# Mutating an antibody against a phage repressor protein

The antibody covers a surface of helices and loops, mixing hydrophobic and charged side chains, on a repressor protein from unclassified Caudoviricetes. All structures and outcomes here come from computational prediction, not from experiment.

Target sequence: MGFKERFTQLRKELGLTQEQLAEKLGMGYTRTAISAWEVGRNEPSNSDTVKIAEFFGVSTDYLLGKTDIRNIEDEFKTIYSKEIEGLTEEEIKEALEFYKVIKNRRKKEK

Starting antibody Fv: VH: QVQLTESGPGLVAPSQSLSITCTVSGFPYTYPAVHWVRQPPGKGLEWLVVIWGARNNEYNSALKSRLSISKDNSKSQVFLKMNSLQTDDTAMYYCARQGDGAYWGQGTTLTVSS VL: DIELTQSPATLSVTPGDSVSLSCRASQSVSSYLHWYQQKSHESPRLLIKYASTLASGIPSRFSGSGSGTDFTLSINSVETEDFGMYFCQQDRGNNYTFGGGTKLEIK

Predicted starting complex, target first:
Amino acid sequence: MGFKERFTQLRKELGLTQEQLAEKLGMGYTRTAISAWEVGRNEPSNSDTVKIAEFFGVSTDYLLGKTDIRNIEDEFKTIYSKEIEGLTEEEIKEALEFYKVIKNRRKKEK
Amino acid sequence: QVQLTESGPGLVAPSQSLSITCTVSGFPYTYPAVHWVRQPPGKGLEWLVVIWGARNNEYNSALKSRLSISKDNSKSQVFLKMNSLQTDDTAMYYCARQGDGAYWGQGTTLTVSS
Amino acid sequence: DIELTQSPATLSVTPGDSVSLSCRASQSVSSYLHWYQQKSHESPRLLIKYASTLASGIPSRFSGSGSGTDFTLSINSVETEDFGMYFCQQDRGNNYTFGGGTKLEIK
Repeated sequence: MGFKERFTQLRKELGLTQEQLAEKLGMGYTRTAISAWEVGRNEPSNSDTVKIAEFFGVSTDYLLGKTDIRNIEDEFKTIYSKEIEGLTEEEIKEALEFYKVIKNRRKKEK
Repeated sequence: QVQLTESGPGLVAPSQSLSITCTVSGFPYTYPAVHWVRQPPGKGLEWLVVIWGARNNEYNSALKSRLSISKDNSKSQVFLKMNSLQTDDTAMYYCARQGDGAYWGQGTTLTVSS
Repeated sequence: DIELTQSPATLSVTPGDSVSLSCRASQSVSSYLHWYQQKSHESPRLLIKYASTLASGIPSRFSGSGSGTDFTLSINSVETEDFGMYFCQQDRGNNYTFGGGTKLEIK
């Protein structure tokens, strides 16, 4: 539901041990830190959350449990799955780019 | 059901560049971590490269100067480029999803011949 | 780079035999050693992950053991569909490497 469950799920989906994930995240990350996040003993910093989200290719909102949808591409495809049936790949790409523009405009207005 | 499908040029002349595409379908996410692996005819497997998430690529060090990898999440595609092809680059090229290794493509054959 | 040396190169057996395939790493890979099967004209198929964990959908006649530098894939009572190539692969280091393979063939 929250960070620790989603973080653990994402790591396991990629087939990485905690040690391997720490190495992939780079300098400043240890297996011990990963373990502490997964059991809920510690919380990641804002900068850690951003770096983790980038590594897994998910939004920070997904990682923090604020949405069940991992990224804007999946959001678009989930919401408009019926509307994009039968469209060409180029038509879907154009619709997604328009969707991204709308989503970015709404973020700025907040 | 998850499927990975490679597509590429088939036959390329020496010194040219390879560009091949891995298309991922049936995966519940538009965001796979993907490897490229090649296999020369009658020989073993050689890992080439992995792309993680947004930016974290890792390359076979012997081939790094000739390789690049990128992806387009909107099309669920991963792209491999290899420059300066020679005849010993002739091989089957596979993409495979990072993880439990159960998701390999069928491969696409590249022949480098003058 | 970590080199993986597989032995034997070829193993000729009769269905029903039990066999062991060896993979030796040039330096410790801890348990980060995986086994693949590849049949003629097919893509590789994961059998064992992290030295000893059976992959989903793989028959229990397959098993793996070892850690560090010495690893073994065992097939209890070889079946006709088991003939083909077997590769070990490590992902402890940054360069992922495969062994040269063992061909399991009918005697």

Numbering is sequential along each chain, rather than by an antibody scheme.

## Heavy-chain E58→D

Problem: Heavy-chain E58, in CDR-H2, lies against target K24 and forms a salt bridge with it. What does a shorter acid do?

Solution: This design outperforms the starting antibody in silico and becomes the current lead. Aspartate keeps the salt bridge, while light-chain N94 replaces light-chain Y96 as the lysine's hydrogen-bond partner. The shorter acid may position the lysine better between the chains.

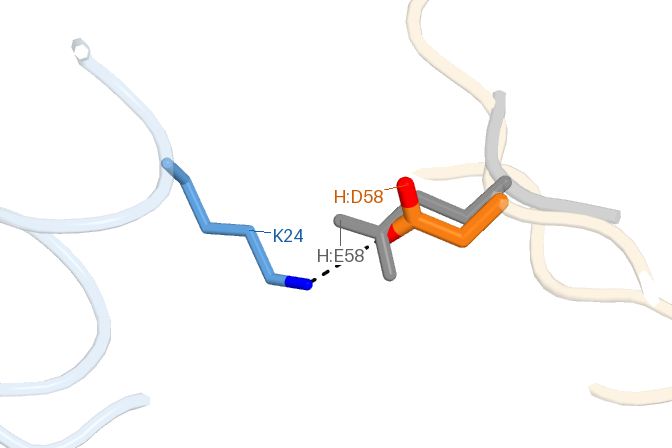
Heavy-chain E58→D near target K24, with the old binder overlaid on the new pose, the old side chain gray, the new orange and the target blue. The close-ups each come from a single predicted structure, whose polar contacts are dashed; the description keeps to bonds found in a majority of the models.

## Heavy-chain Y29→D and G53→F

Problem: In the current lead, heavy-chain Y29 (CDR-H1) rests on target E75 and T78, and heavy-chain G53 (CDR-H2) grazes target F55 and F56. How do aspartate and phenylalanine fare?

Solution: The pair underperforms badly in silico, and no reliable pose emerges. Aspartate may repel target E75, or phenylalanine may lack room.

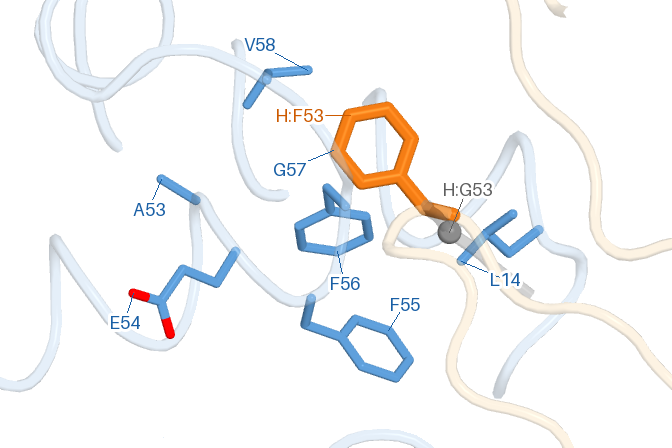
Heavy-chain G53→F, overlaid on the earlier pose, near target L14, F55 and F56.

## Heavy-chain G53→R and light-chain D91→N

Problem: Heavy-chain G53 skims target F55 and F56, while light-chain D91 (CDR-L3) hydrogen-bonds to target Q20. What if they become arginine and asparagine?

Solution: In silico, the design underperforms by a wide margin and cannot be placed with confidence. Crowding at the glycine would fit both bulky replacements, though neither is tested alone.

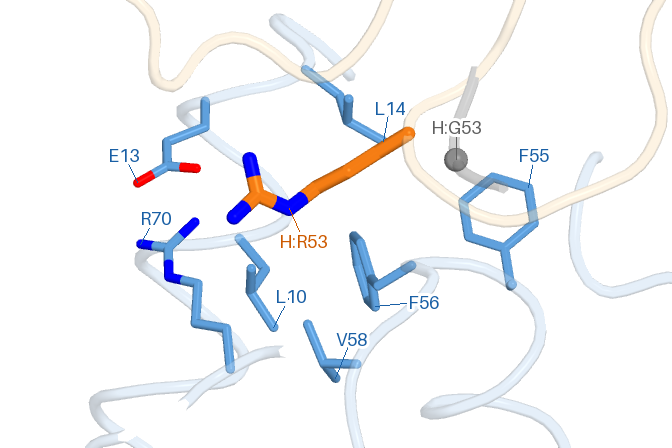
Heavy-chain G53→R, overlaid on the earlier pose, near target L14, F55, F56 and R70.

## Heavy-chain Y31→R and light-chain Y50→S

Problem: Heavy-chain Y31 (CDR-H1) leans on target R70 and hydrogen-bonds to target D74. Light-chain Y50 (CDR-L2) covers target T17. What happens with arginine and serine?

Solution: The combination underperforms in silico. Arginine forms a salt bridge with target D74 and bonds to the target G57 backbone, but presses against positively charged target R70. Serine makes no lasting contact. Repulsion or lost packing may outweigh the gains, which include a salt bridge from heavy-chain R55 to target E54.

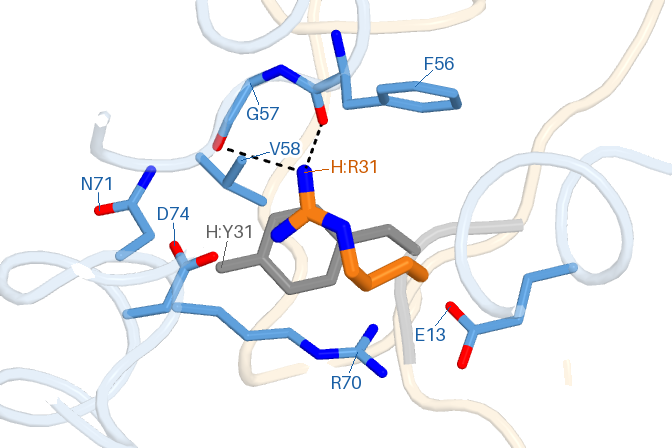
Heavy-chain Y31→R among target G57, R70 and D74.

## Light-chain Y50→V and N94→G

Problem: Light-chain Y50 sits against target T17, and light-chain N94 (CDR-L3) hydrogen-bonds to target K24. How do smaller residues compare?

Solution: They underperform severely in silico, leaving the pose uncertain. Valine may not reach the threonine, and glycine has no side chain to offer the lysine.

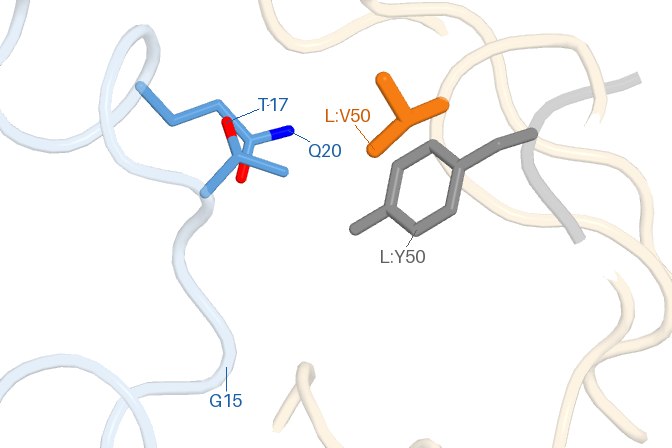
Light-chain Y50→V near target G15, T17 and Q20.

## Heavy-chain Y29→V and light-chain Y96→G

Problem: Heavy-chain Y29 contacts target E75 and T78, whereas light-chain Y96 (CDR-L3) only brushes target K24. What follows from removing both rings?

Solution: The result greatly underperforms the current lead in silico. There is no dependable pose to inspect, but the rings may supply packing against the target or support the antibody's own loops.

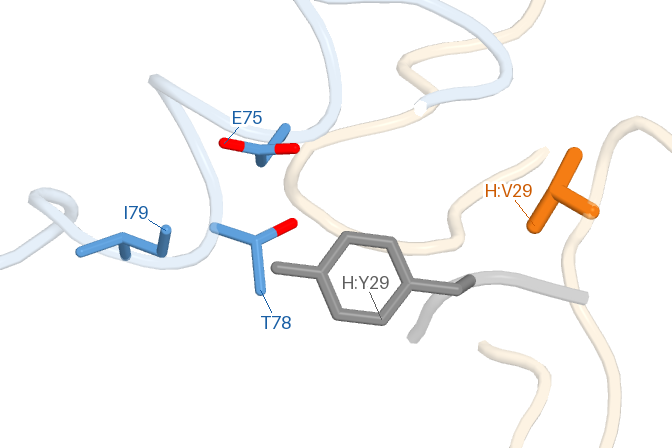
Heavy-chain Y29→V, overlaid on the earlier pose, near target E75, T78 and I79.

## Light-chain Y32→K

Problem: Light-chain Y32 (CDR-L1) hydrogen-bonds to target T17 and E19 and lies along target E19 and Q20. Does lysine suit this acidic neighborhood?

Solution: Lysine underperforms tyrosine in silico, despite salt bridges to target E19 and E23 and added heavy-chain contacts. Light-chain Y50 loses target T17, and light-chain R92 loses its bridge to target E19. The new charge seems to compete with an existing one without replacing the ring's fit.

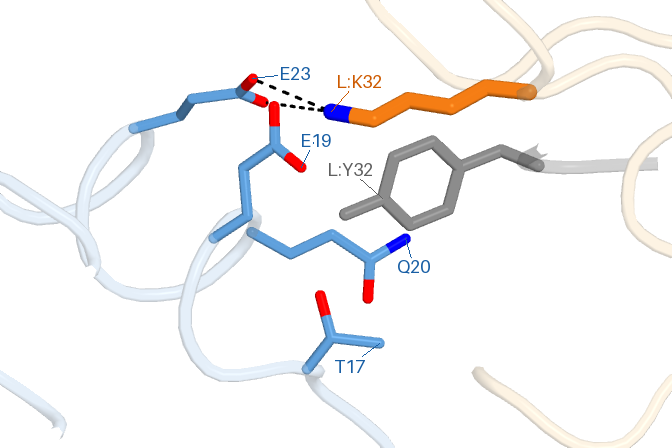
Light-chain Y32→K beside target T17, E19, Q20 and E23.

## Light-chain N95→S

Problem: Light-chain N95, in CDR-L3, has no stable contact with the target. Does serine change anything?

Solution: The design roughly ties with the current lead in silico and is not carried forward. Serine does not engage the target either, which probably explains the tie.

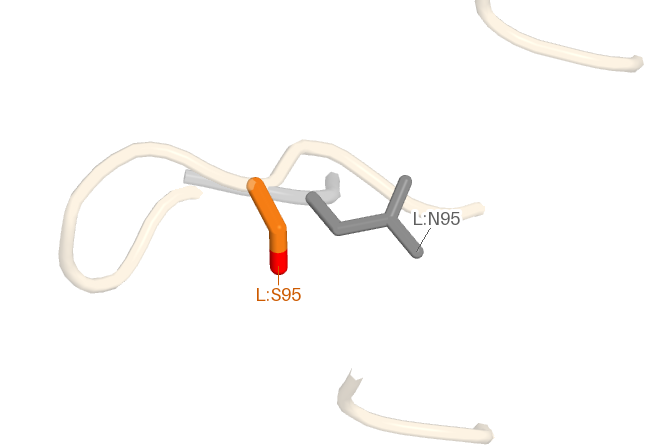
Light-chain N95→S, with no target residue near enough to draw.

## Heavy-chain A54→P and light-chain R92→K

Problem: Heavy-chain A54 (CDR-H2) lightly touches target E54, F55 and G57. Light-chain R92 (CDR-L3) forms salt bridges with target E19 and E23. What do proline and lysine do?

Solution: Together they underperform in silico. Lysine bridges only to target E19, proline holds no contact, and heavy-chain framework residues N73 and S74 let go of target D74 and K77. Arginine's broader charged group may span the acids better, or proline may distort its loop.

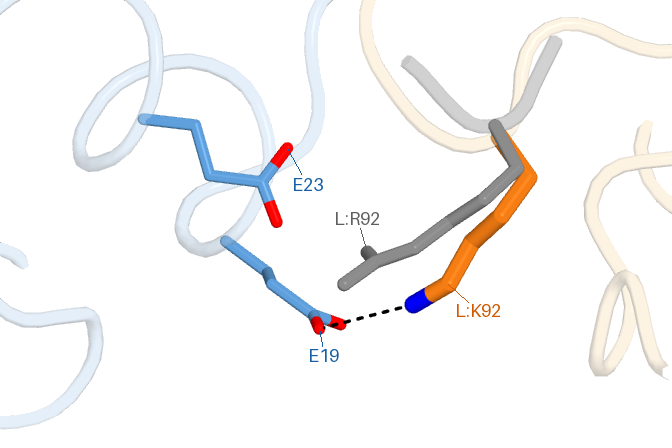
Light-chain R92→K beside target E19 and E23.

## Light-chain Y32→R

Problem: Light-chain Y32 engages target T17, E19 and Q20. How does arginine fare there?

Solution: This mutation underperforms in silico. Arginine hydrogen-bonds to target Q20 and the target G15 backbone, and the pose shifts. The heavy chain gains contacts at target L14 and K24, but heavy-chain Y31 loses target R70 and D74. As with lysine, a flexible cation seems a poor substitute for the flat ring.

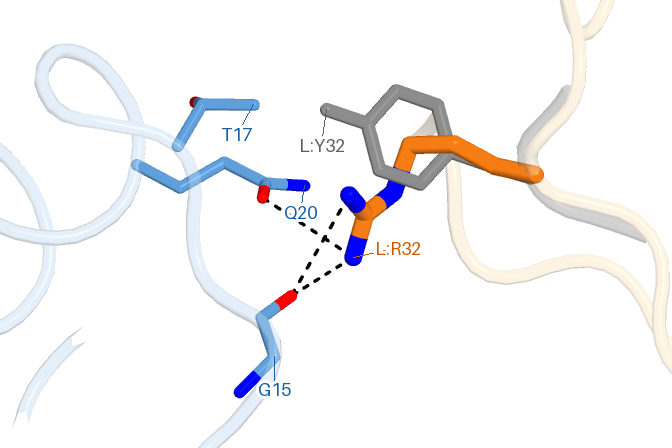
Light-chain Y32→R near target G15, T17 and Q20, with the old binder overlaid on the new pose.

## Heavy-chain Y31→G and light-chain Y96→F

Problem: Heavy-chain Y31 meets target R70 and D74, and light-chain Y96 just reaches target K24. What if the first loses its side chain and the second its hydroxyl?

Solution: The design underperforms heavily in silico. Glycine merely grazes target E13 and L14, and phenylalanine has no consistent contact, although heavy-chain Q98 now meets target G15. Losing the heavy-chain tyrosine's interactions is a plausible cause, but it is not isolated.

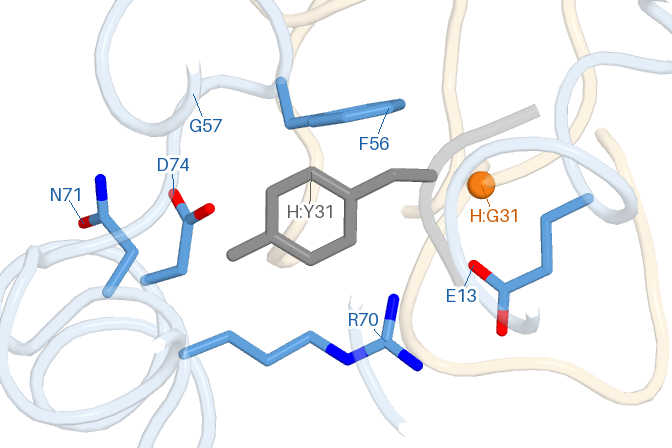
Heavy-chain Y31→G with target E13, R70 and D74.

## Light-chain Y32→D and Y96→D

Problem: Light-chain Y32 contacts target T17, E19 and Q20, while light-chain Y96 borders target K24. What comes of making both aspartate?

Solution: In silico, the two acids underperform drastically and yield no trustworthy pose. Lost aromatic packing and repulsion from target E19 may both contribute.

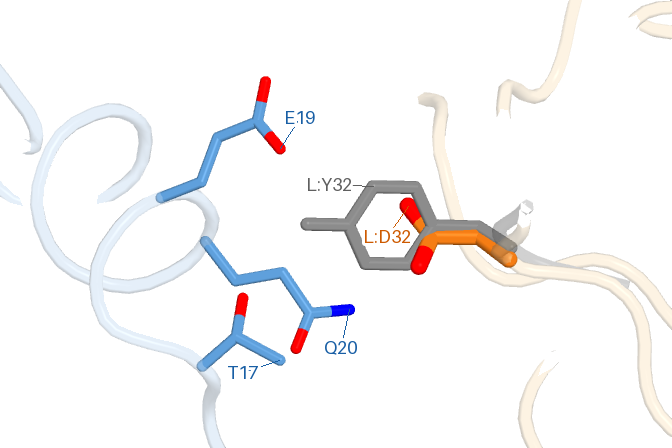
Light-chain Y32→D, overlaid on the earlier pose, near target T17, E19 and Q20.

## Heavy-chain Y31→G and A54→I

Problem: Heavy-chain Y31 engages target R70 and D74, and heavy-chain A54 skirts target E54, F55 and G57. What happens when one shrinks and the other grows?

Solution: This design underperforms by a large margin in silico. The pose moves, and both new residues make only glancing contacts. Heavy-chain R55 settles on target L14 and F55, but heavy-chain W52 and N56 lose that phenylalanine, and the bridge from heavy-chain D58 to target K24 breaks. Either mutation could drive the rearrangement.

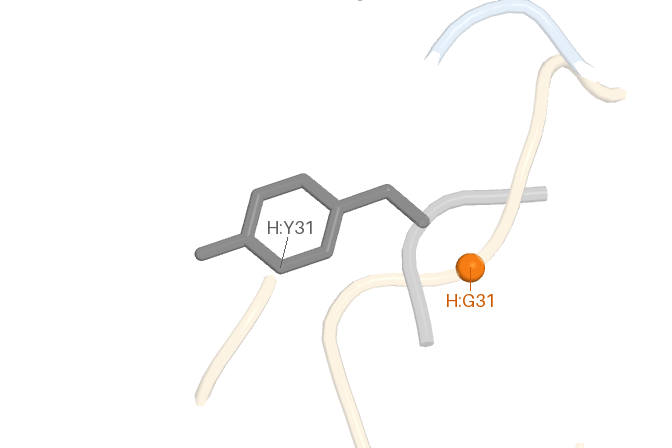
Heavy-chain Y31→G, with the old binder overlaid on the new pose and no target residue close enough to show.

## Heavy-chain N56→Y and N57→G

Problem: In CDR-H2, heavy-chain N56 rests on target F55 and hydrogen-bonds to its backbone, while heavy-chain N57 has no regular target partner. How do tyrosine and glycine compare?

Solution: The pair outperforms the current lead in silico, and both mutations are carried forward. Tyrosine lies against target F55 without the hydrogen bond, and glycine makes no steady contact. Heavy-chain A33 and Q98 now reach target L14 and G15, respectively. Aromatic packing or a more flexible loop may improve the seating.

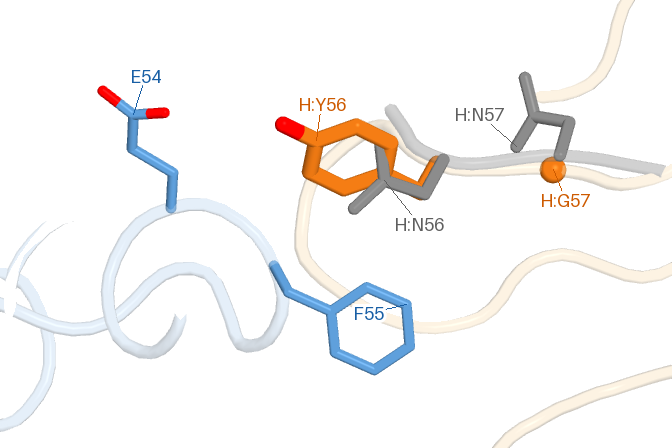
Heavy-chain N56→Y and N57→G near target E54 and F55.

## Heavy-chain Y56→N and R97→N

Problem: Heavy-chain Y56 now rests on target F55, and heavy-chain R97 (CDR-H3) brushes target E13. What does asparagine do at both positions?

Solution: In silico, this design outperforms the current lead and replaces it. Restored heavy-chain N56 still contacts target F55, while heavy-chain N97 has no stable target contact. Heavy-chain Y29 meets target E13, and heavy-chain A54 gains a backbone-to-backbone hydrogen bond with target F55. Heavy-chain Q98 loses target G15, but a close approach of like charges, heavy-chain D72 and target D74, also disappears. The benefit may be indirect, and neither mutation can take sole credit.

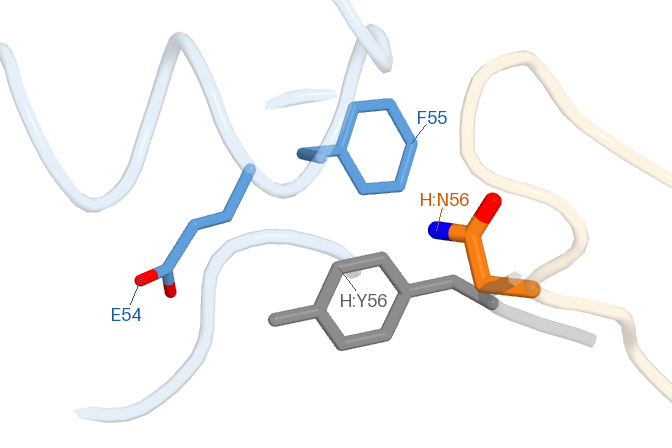
Heavy-chain Y56→N near target E54 and F55.

## The resulting antibody

The best design carries heavy-chain N57→G, E58→D and R97→N. It far outperforms the starting antibody in silico, and its interface is predicted with confidence.

Final sequence: VH: QVQLTESGPGLVAPSQSLSITCTVSGFPYTYPAVHWVRQPPGKGLEWLVVIWGARNGDYNSALKSRLSISKDNSKSQVFLKMNSLQTDDTAMYYCANQGDGAYWGQGTTLTVSS VL: DIELTQSPATLSVTPGDSVSLSCRASQSVSSYLHWYQQKSHESPRLLIKYASTLASGIPSRFSGSGSGTDFTLSINSVETEDFGMYFCQQDRGNNYTFGGGTKLEIK

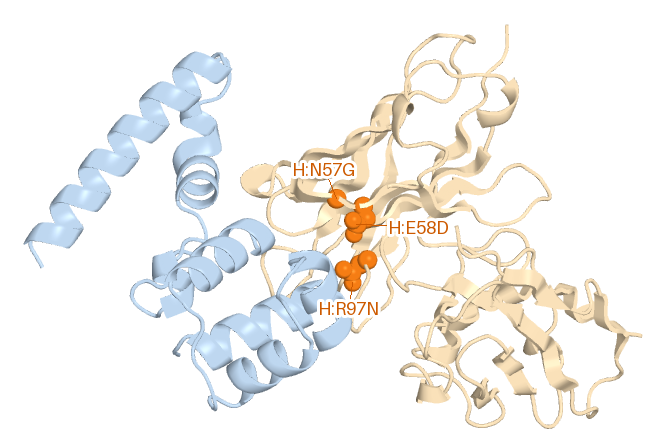
The whole final complex, with the target pale blue, the binder pale orange and side chains that differ from the start as orange spheres.

## What does this target want from a binder?

The predictions favor a hydrophobic center with polar partners around it. Heavy-chain W52, never mutated here, covers target L14, L16, K24 and F55. Target K24 pairs with a short acid at heavy-chain 58 and a hydrogen-bond acceptor at light-chain 94.

Around target T17, E19, Q20 and E23, the favored light chain offers tyrosines at 32 and 50, aspartate at 91 and arginine at 92. Of these, only light-chain Y32 is supported by single mutations. The favored heavy chain keeps tyrosines at 29 and 31, facing target E13 and target R70 and D74, respectively. It also has glycines at 53 and 57, alanine at 54 and asparagine at 97, though all this evidence comes from paired mutations.

The predictions argue against crowding heavy-chain 53 and 54, stripping the ring from light-chain 96, or trading interface tyrosines for small or charged residues, even when a new salt bridge forms.